A surface of nonpolar side chains on β-strands, bordered by loops, poses a double chemical problem. A binder has to shield the greasy groups from water while leaving the nearby backbone amides and carbonyls with hydrogen-bond partners. Here that surface belongs to a UmuC domain-containing protein from an Altiarchaeales archaeon.

The target sequence, which may be a single domain of the protein: MEISNIGKSTGIKIDMGNANLLLIKADKGFIMCGYLDMETAEKLKDAACIVKGVKNFDDMLNGKIVKVTTNARELGIKEGMSGKDALKILEK

The starting design, an 80-residue minibinder: SPAVAGRESKLKTPADREEFEMRLEGLKTIRYIALPPGSKTPRQERLRRRLREELEELLGELGPEDADLVRRVEEAMRAL

The predicted pose of the binder on its target:
């Protein structure tokens, strides 16, 4: 696994063989790749959002949010927002 | 712990310990998000096996002097 500093947050990368599991853990929540399950994040009441089709952290930050949990929406995160802008909200 | 008996710790500096702790907390976060109680899909089982491998690698870096971290890694493994 690889750990990276991404601004005030932590990037976590695990090679799963056919794809990478990518997660950016911020103070208020997470940006996740499509490997992780939104229904689970919603049930756990996490502030979480997904960027799909990503191979690395730069793809996550430059990509568009395609799904958000209820708690992420309450923080002001929306579908279509860039991963970078969503991260700024999650780091506050 | 018997798991680390006679092993020399690979954690030589405070920075080595800090990086180790970040890896451990990262694995715990992924389990929390992706493997809630009762999770049993083939994708989830493959992830559980991968996380166990990573936790075993972390445990392999520890020696008897790292008893606090040994306990925390073993606790994380039991939570899978």
């Amino acid at each position: 696994m690889e750990i990276s500093n991404i601004g005030k947050s932590t990037g976590i990368k695990i090679d799963m063989g056919n794809a990478n599991l990518l997660l950016i853990k911020a103070d208020k929540g997470f940006i996740m790749c499509g490997y992780l399950d939104m229904e689970t994040a919603e049930k756990l009441k996490d502030a979480a959002c997904i960027v799909k089709g990503v191979k690395n952290f730069d793809d996550m930050l430059n990509g568009k949010i395609v799904k958000v949990t209820t708690n992420a929406r309450e923080l002001g995160i929306k579908e279509g927002m860039s991963g970078k802008d969503a991260l700024k909200i999650l780091e506050k | 712990s018997p798991a680390v008996a006679g092993r020399e710790s690979k954690l030589k500096t405070p920075a080595d310990r800090e990086e180790f702790e970040m890896r451990l907390e990262g694995l715990k976060t992924i389990r929390y998000i992706a493997l809630p109680p009762g999770s049993k899909t083939p994708r989830q089982e493959r992830l559980r096996r991968r996380l166990r491998e990573e936790l075993e690698e972390l445990l392999g870096e520890l020696g008897p002097e790292d008893a606090d971290l040994v306990r925390r890694v073993e606790e994380a493994m039991r939570a899978l």

All structures and binding outcomes here are predicted by computation, not measured. Each mutant is made from the best design so far, the incumbent, and compared with it. At the start, the binder meets the target with helix 1 (interface positions 22 to 33), a loop carrying Pro36, and helix 2 (interface positions 43 to 54).

The first mutant, M22H with R50H, comes out far behind in the prediction. The binder's Met22 rests against target Ile3, whereas His22 only grazes target Thr10. On helix 2, Arg50 lies across target Ile14 and Met16 and hydrogen-bonds to the backbone of Asp15 between them. His50 hardly reaches that stretch. Histidine probably lacks the length for the job, although either mutation could contribute to the loss.

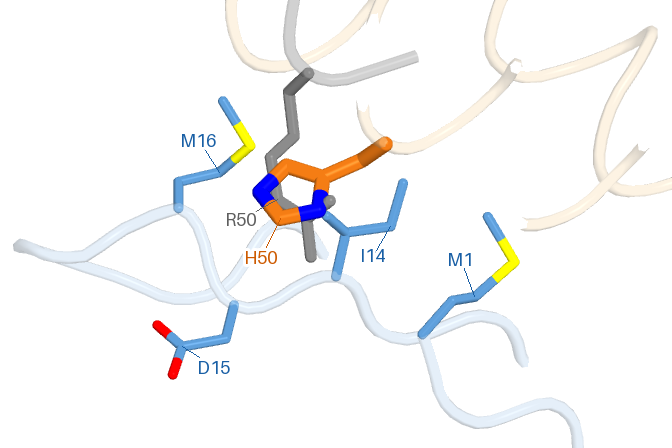
R50H is shown near target Ile14, Asp15 and Met16, with the old side chain in gray, the new one in orange and target residues in blue. Throughout, dashed lines are the polar contacts of just the one model drawn; the text counts only contacts that most of the models share.

M22R, G26A and R43K together are computed to be favorable. Arg22 keeps the contact with target Ile3 and adds a hydrogen bond to target Asn5. Ala26 sets a methyl group against target Ile12, which glycine scarcely reaches, and alanine also generally suits a helix better. Lys43 stays against target Tyr35 and bonds to the backbone of target Gly34. These gains apparently outweigh the loss of binder Arg46's hydrogen bonds and of binder Thr29's contact with target Phe30. The credit cannot be divided, and all three mutations pass into the new incumbent.

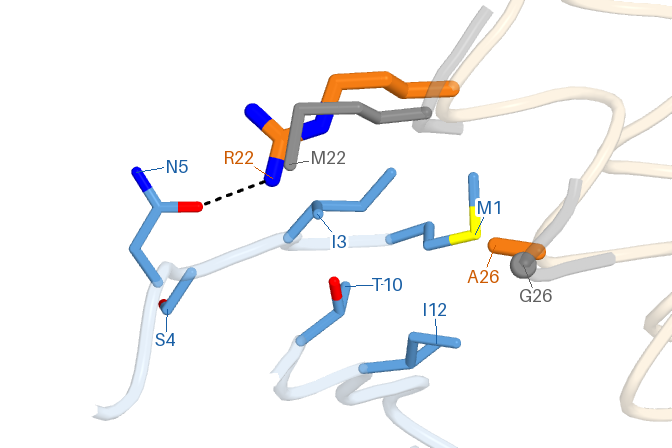
M22R and G26A are shown with target Ile3, Asn5, Thr10 and Ile12.

Combining I33F with K43E is computed to be unfavorable. In the incumbent, Ile33 nestles among target Leu23, Phe30, Met32 and Leu36. The larger Phe33 gives up Leu23 and Met32 for target Ala41 and Asp46, and forms a backbone hydrogen bond with target Asp37. Glu43 has no lasting contact at all. Unlike lysine, a carboxylate cannot donate a hydrogen bond to a backbone carbonyl, which may explain part of the decline.

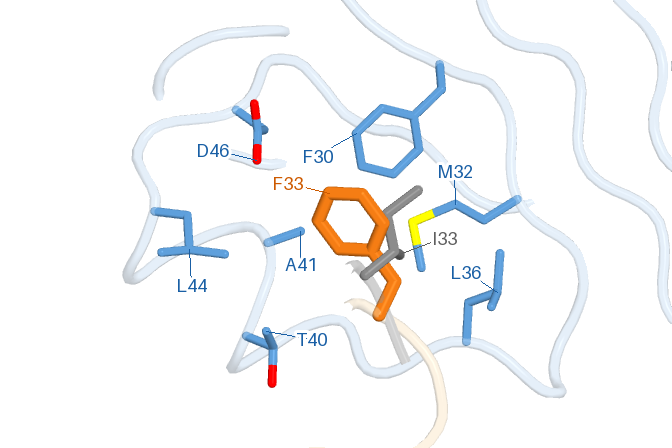
I33F is shown among target Phe30, Met32, Leu36, Ala41 and Asp46.

With R22M, R23K and A34G, the prediction is essentially unchanged, and the incumbent stays. Met22 touches target Ile3 without bonding to Asn5, Lys23 covers target Met1 and Ile3 as arginine does, and binder position 34 remains marginal. This suggests that the hydrogen bond to target Asn5 is dispensable.

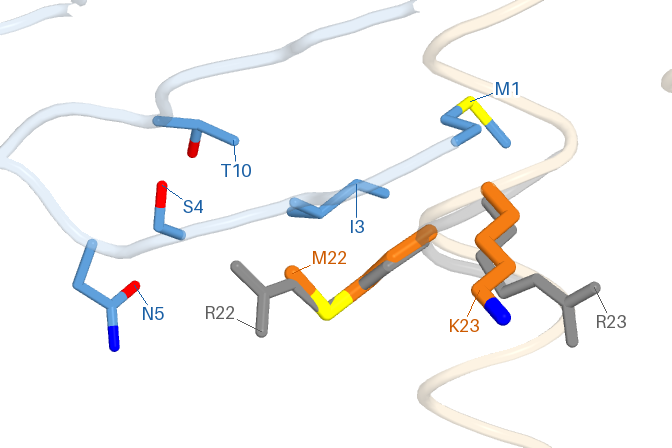
R23K and R22M are shown beside target Met1, Ile3 and Asn5.

The mutant carrying Y32F and R50I falls far behind in the prediction. On helix 1, Phe32 preserves tyrosine's contact with target Leu44 and adds target Thr40. Ile50 still meets target Ile14 but loses Met16 and the bond to the Asp15 backbone, and the binder's Lys43 loses its backbone bond too. Position 50 is the likelier cause, since isoleucine supplies nonpolar surface without arginine's reach or hydrogen-bonding tip.

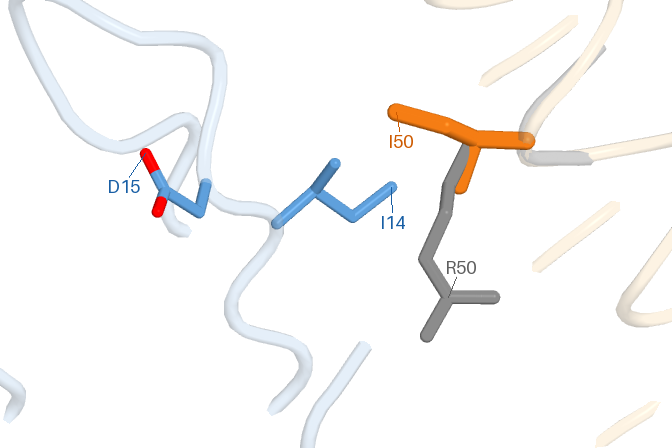
R50I is shown near target Ile14 and Asp15, with the old binder laid onto the new pose.

A26Q plus I33N is computed to be strongly unfavorable. Gln26 keeps target Ile12 and extends to target Lys25. Asn33 loses target Leu23 and Met32, despite gaining a backbone hydrogen bond with target Asp37. Both mutations put polar amides against largely nonpolar surface, where the cost of shedding water may go unrepaid.

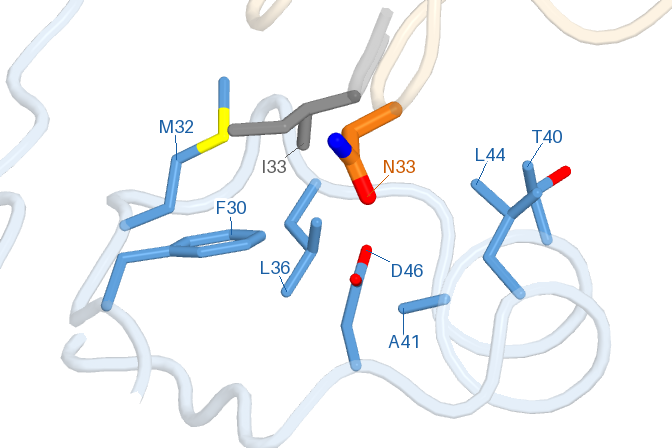
I33N is shown with target Phe30, Met32 and Leu36.

I30E, R46A and E54A leave the design far behind in the prediction. No reliable arrangement of the complex emerges, so only the old contacts can be read. In the incumbent, Ile30 sits against target Ile14 and Leu21, Arg46 is peripheral, and Glu54 touches target Met1 and bonds to its backbone. A charge facing the nonpolar strands at position 30 is a plausible cause, but it is not tested alone.

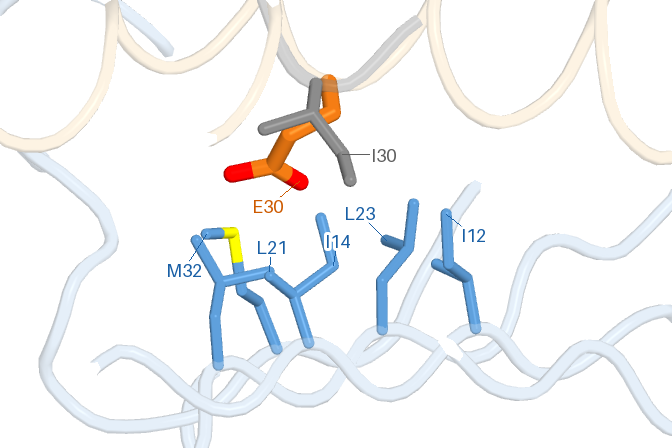
I30E is shown with target Ile12, Ile14, Leu21, Leu23 and Met32.

The pair R23K and E54M comes out ahead in the prediction and is carried forward. Met54 gives up glutamate's backbone hydrogen bond but lies against both Met1 and Ile14 of the target. Lys23 retains target Met1 and releases Ile3. Nearby, binder Ala26 gains target Met1 and Ile3, and binder Ile30 gains target Ile12, although Tyr32 leaves target Leu44 and Arg50 leaves target Ile14. A flexible nonpolar chain at position 54 plausibly suits this greasy patch better than a carboxylate. R23K's earlier appearance in a neutral mutant supports that reading without proving it.

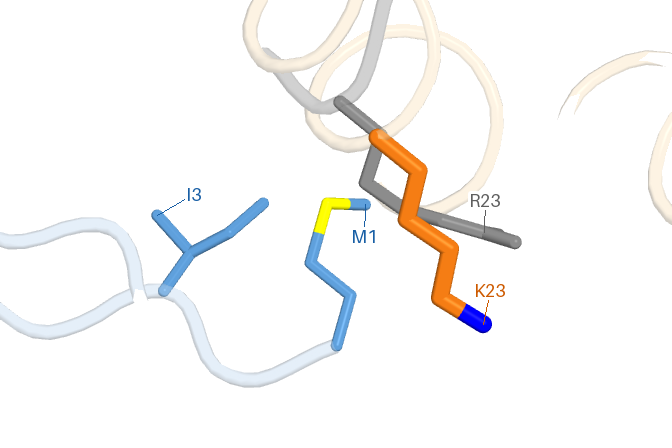
R23K is shown beside target Met1 and Ile3.

L24I with Q44H is computed to be unfavorable. Neither leucine nor isoleucine at position 24 of helix 1 holds a target contact, and both residues at position 44 of helix 2 merely brush target Asp37. The binder's Pro36 does lose target Thr40 and Leu44, but contacts at the mutated positions do not explain the result.

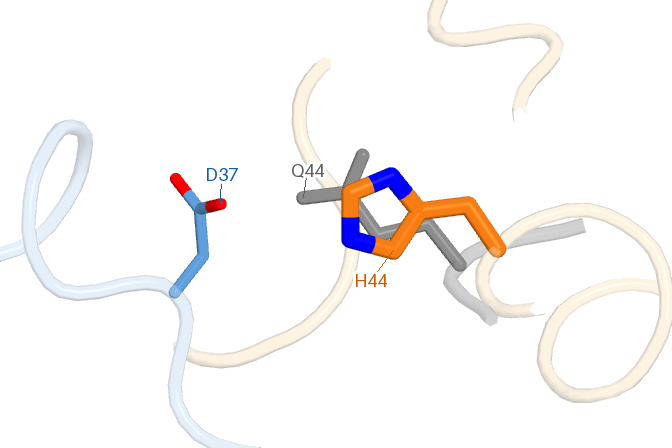
Q44H is shown near target Asp37.

The prediction puts A26H, L27Q and R46Q far behind the incumbent. His26 touches the same target residues as alanine, namely Met1, Ile3 and Ile12. Gln27 nearly loses leucine's contact with target Met1, and binder Lys23 also lets go of it. Gln46 gains both contact and a backbone hydrogen bond with target Met16, yet this does not rescue the mutant. A polar ring may be poorly suited to the nonpolar surroundings of position 26, even when its neighbors stay the same.

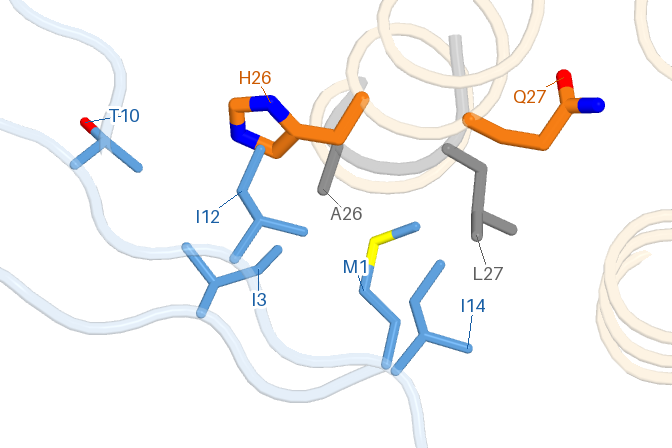
A26H and L27Q are shown with target Met1, Ile3, Ile12 and Ile14.

L27I and R50W together are computed to be strongly unfavorable. Ile27 maintains the contact with target Met1. Trp50 leans on target Met16 but makes no bond to the Asp15 backbone, and binder Lys43 loses its bond to target Gly34. As with histidine and isoleucine at position 50, losing the Asp15 bond accompanies a large decline, suggesting that bulk cannot substitute for it.

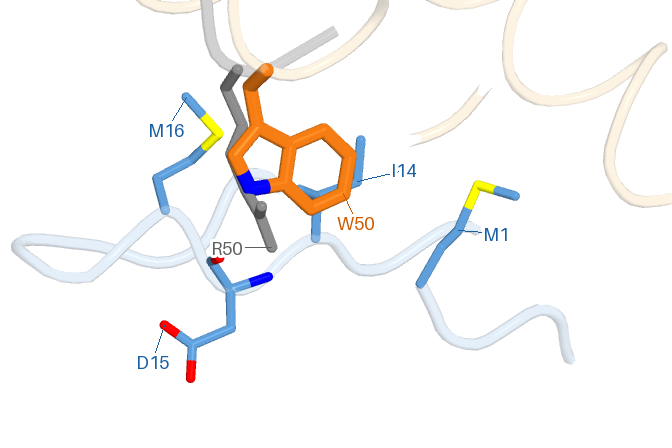
R50W is shown near target Ile14, Asp15 and Met16.

Pairing L27K with K43Y sends the design far behind in the prediction. Lys27 still reaches target Met1. Tyr43 spreads over target Met16, Leu21 and Tyr35 but forfeits the bond to the Gly34 backbone. Meanwhile binder Ile30 loses target Leu21, and binder Lys23 and Ala26 lose target Met1. The ring may win its contacts at the expense of the fit elsewhere, though the new charge at position 27 could also matter.

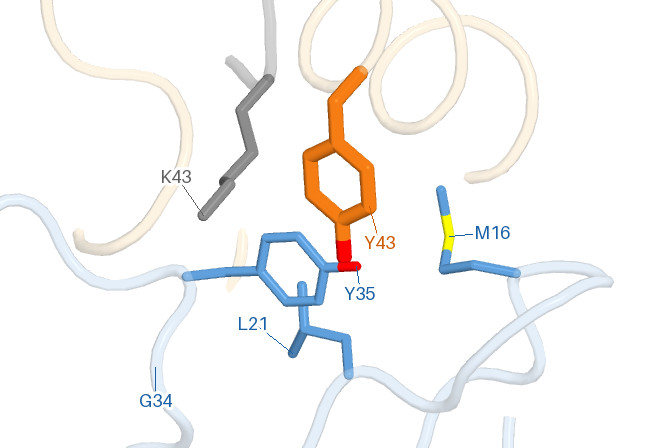
K43Y is shown among target Met16, Leu21, Gly34 and Tyr35.

A26I with T29W comes out about level in the prediction and is not kept. Ile26 meets target Met1, Ile3 and Ile12, just as alanine does. Trp29 retains threonine's contact with target Lys25 and adds target Leu23 and Phe30, but binder Ile33 loses Leu23 and binder Ile30 loses Ile12. Gains and losses may cancel. The tolerance of isoleucine hints that any trouble with glutamine or histidine at position 26 lies in polarity or shape more than size.

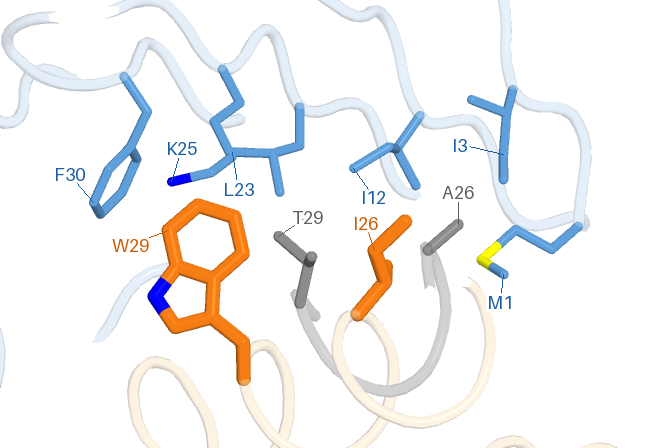
A26I and T29W are shown with target Met1, Ile3, Ile12, Leu23, Lys25 and Phe30.

R22K and L27S are computed to be roughly neutral, leaving the incumbent in place. The contact of position 22 with target Ile3 becomes faint, as does that of position 27 with target Met1. Both therefore seem to contribute little, which shifts suspicion in the earlier Leu27 mutants toward the accompanying mutations.

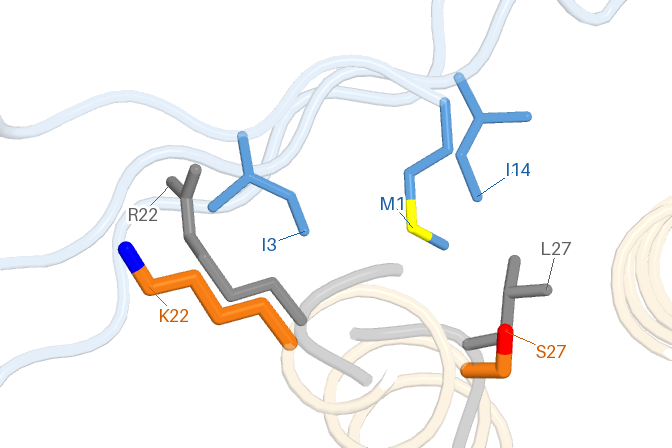
R22K and L27S are shown beside target Met1, Ile3 and Ile14.

The mutant with I33V and R46H about ties the incumbent in the prediction and does not replace it. Val33 keeps target Phe30, trades Leu23 for Met32 and Leu36, and forms a backbone hydrogen bond with target Asp37. Where Arg46 only skims the target, His46 rests on target Met16 and bonds to the Asp15 backbone. The binder also shifts on the target, apparently finding a different but comparable fit.

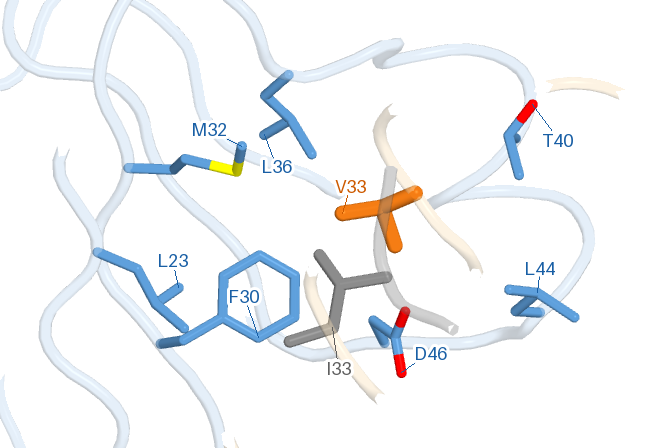
I33V is shown among target Leu23, Phe30, Met32 and Leu36.

K23M, I30K and R50K are computed to be strongly unfavorable. The binder cannot be placed with any certainty, so its new contacts are unknown. In the incumbent, Lys23 touches target Met1, Arg50 bonds to target Asp15, and Ile30 is set among target Ile12, Leu21 and Leu23. Charges of both signs at position 30 now coincide with an unresolved complex, consistent with a penalty for burying charge, though the loss of Arg50 may contribute.

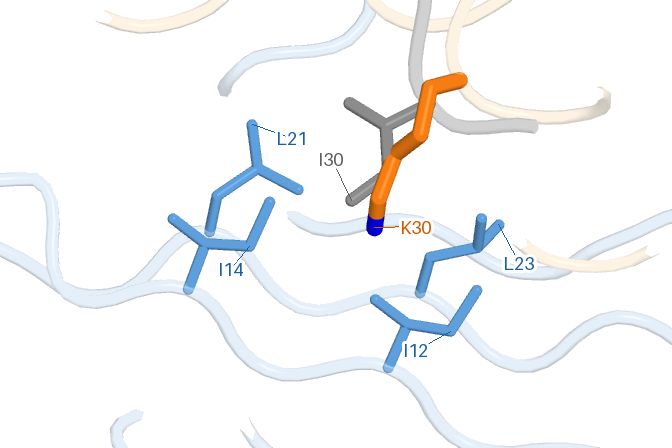
I30K is shown with target Ile12, Ile14, Leu21 and Leu23.

I30W with L47W comes out far behind in the prediction. Trp30 holds none of isoleucine's contacts and finds no stable new ones. On helix 2, Trp47 keeps target Met16 but exchanges Leu21 for Tyr35. The binder moves, and its Ala26 loses target Met1 and Ile3. The large rings probably do not fit where the aliphatic chains do, so nonpolar character alone seems insufficient.

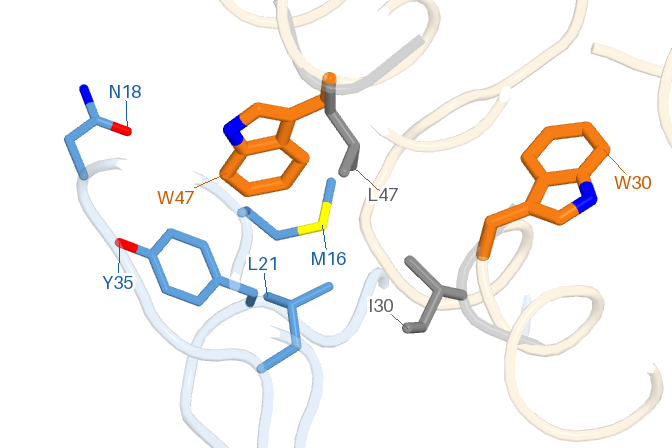
I30W and L47W are shown near target Met16, Asn18, Leu21 and Tyr35, with the old binder laid onto the new pose.

The best design overall is the incumbent carrying M22R, R23K, G26A, R43K and E54M. It comes out far ahead of the starting design in the prediction, and its interface is modelled with confidence.

Its sequence: SPAVAGRESKLKTPADREEFERKLEALKTIRYIALPPGSKTPKQERLRRRLREMLEELLGELGPEDADLVRRVEEAMRAL

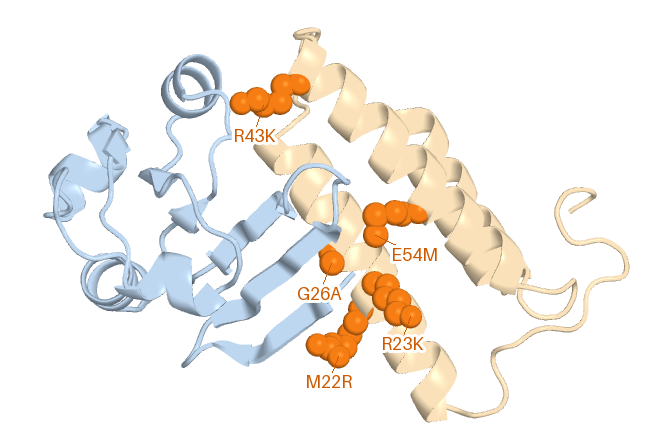
The final complex is shown with the target in pale blue, the binder in pale orange and the side chains that differ from the start as orange spheres.

The predictions favor a binder that covers the target's strands with moderately sized nonpolar side chains. Ile30 faces target Ile12, Leu21 and Leu23, isoleucine or valine at position 33 meets target Phe30, and Leu47 lies against target Met16 and Leu21. Toward the target's N-terminus, they favor alanine at binder position 26, with isoleucine tolerated, and methionine at position 54. Around this core they favor long hydrogen-bond donors that reach the target's backbone, with Arg50 bonding to target Asp15 and Lys43 to target Gly34. Binder positions 22, 23, 27, 29 and 46 appear to allow some variation.

Because the mutations come in groups, these assignments remain inferences. Within that limit, the predictions argue against charge at binder position 30, tryptophan at 30 or 47, polar side chains at 26 or 33, glutamate or tyrosine at 43, and giving up the arginine at 50.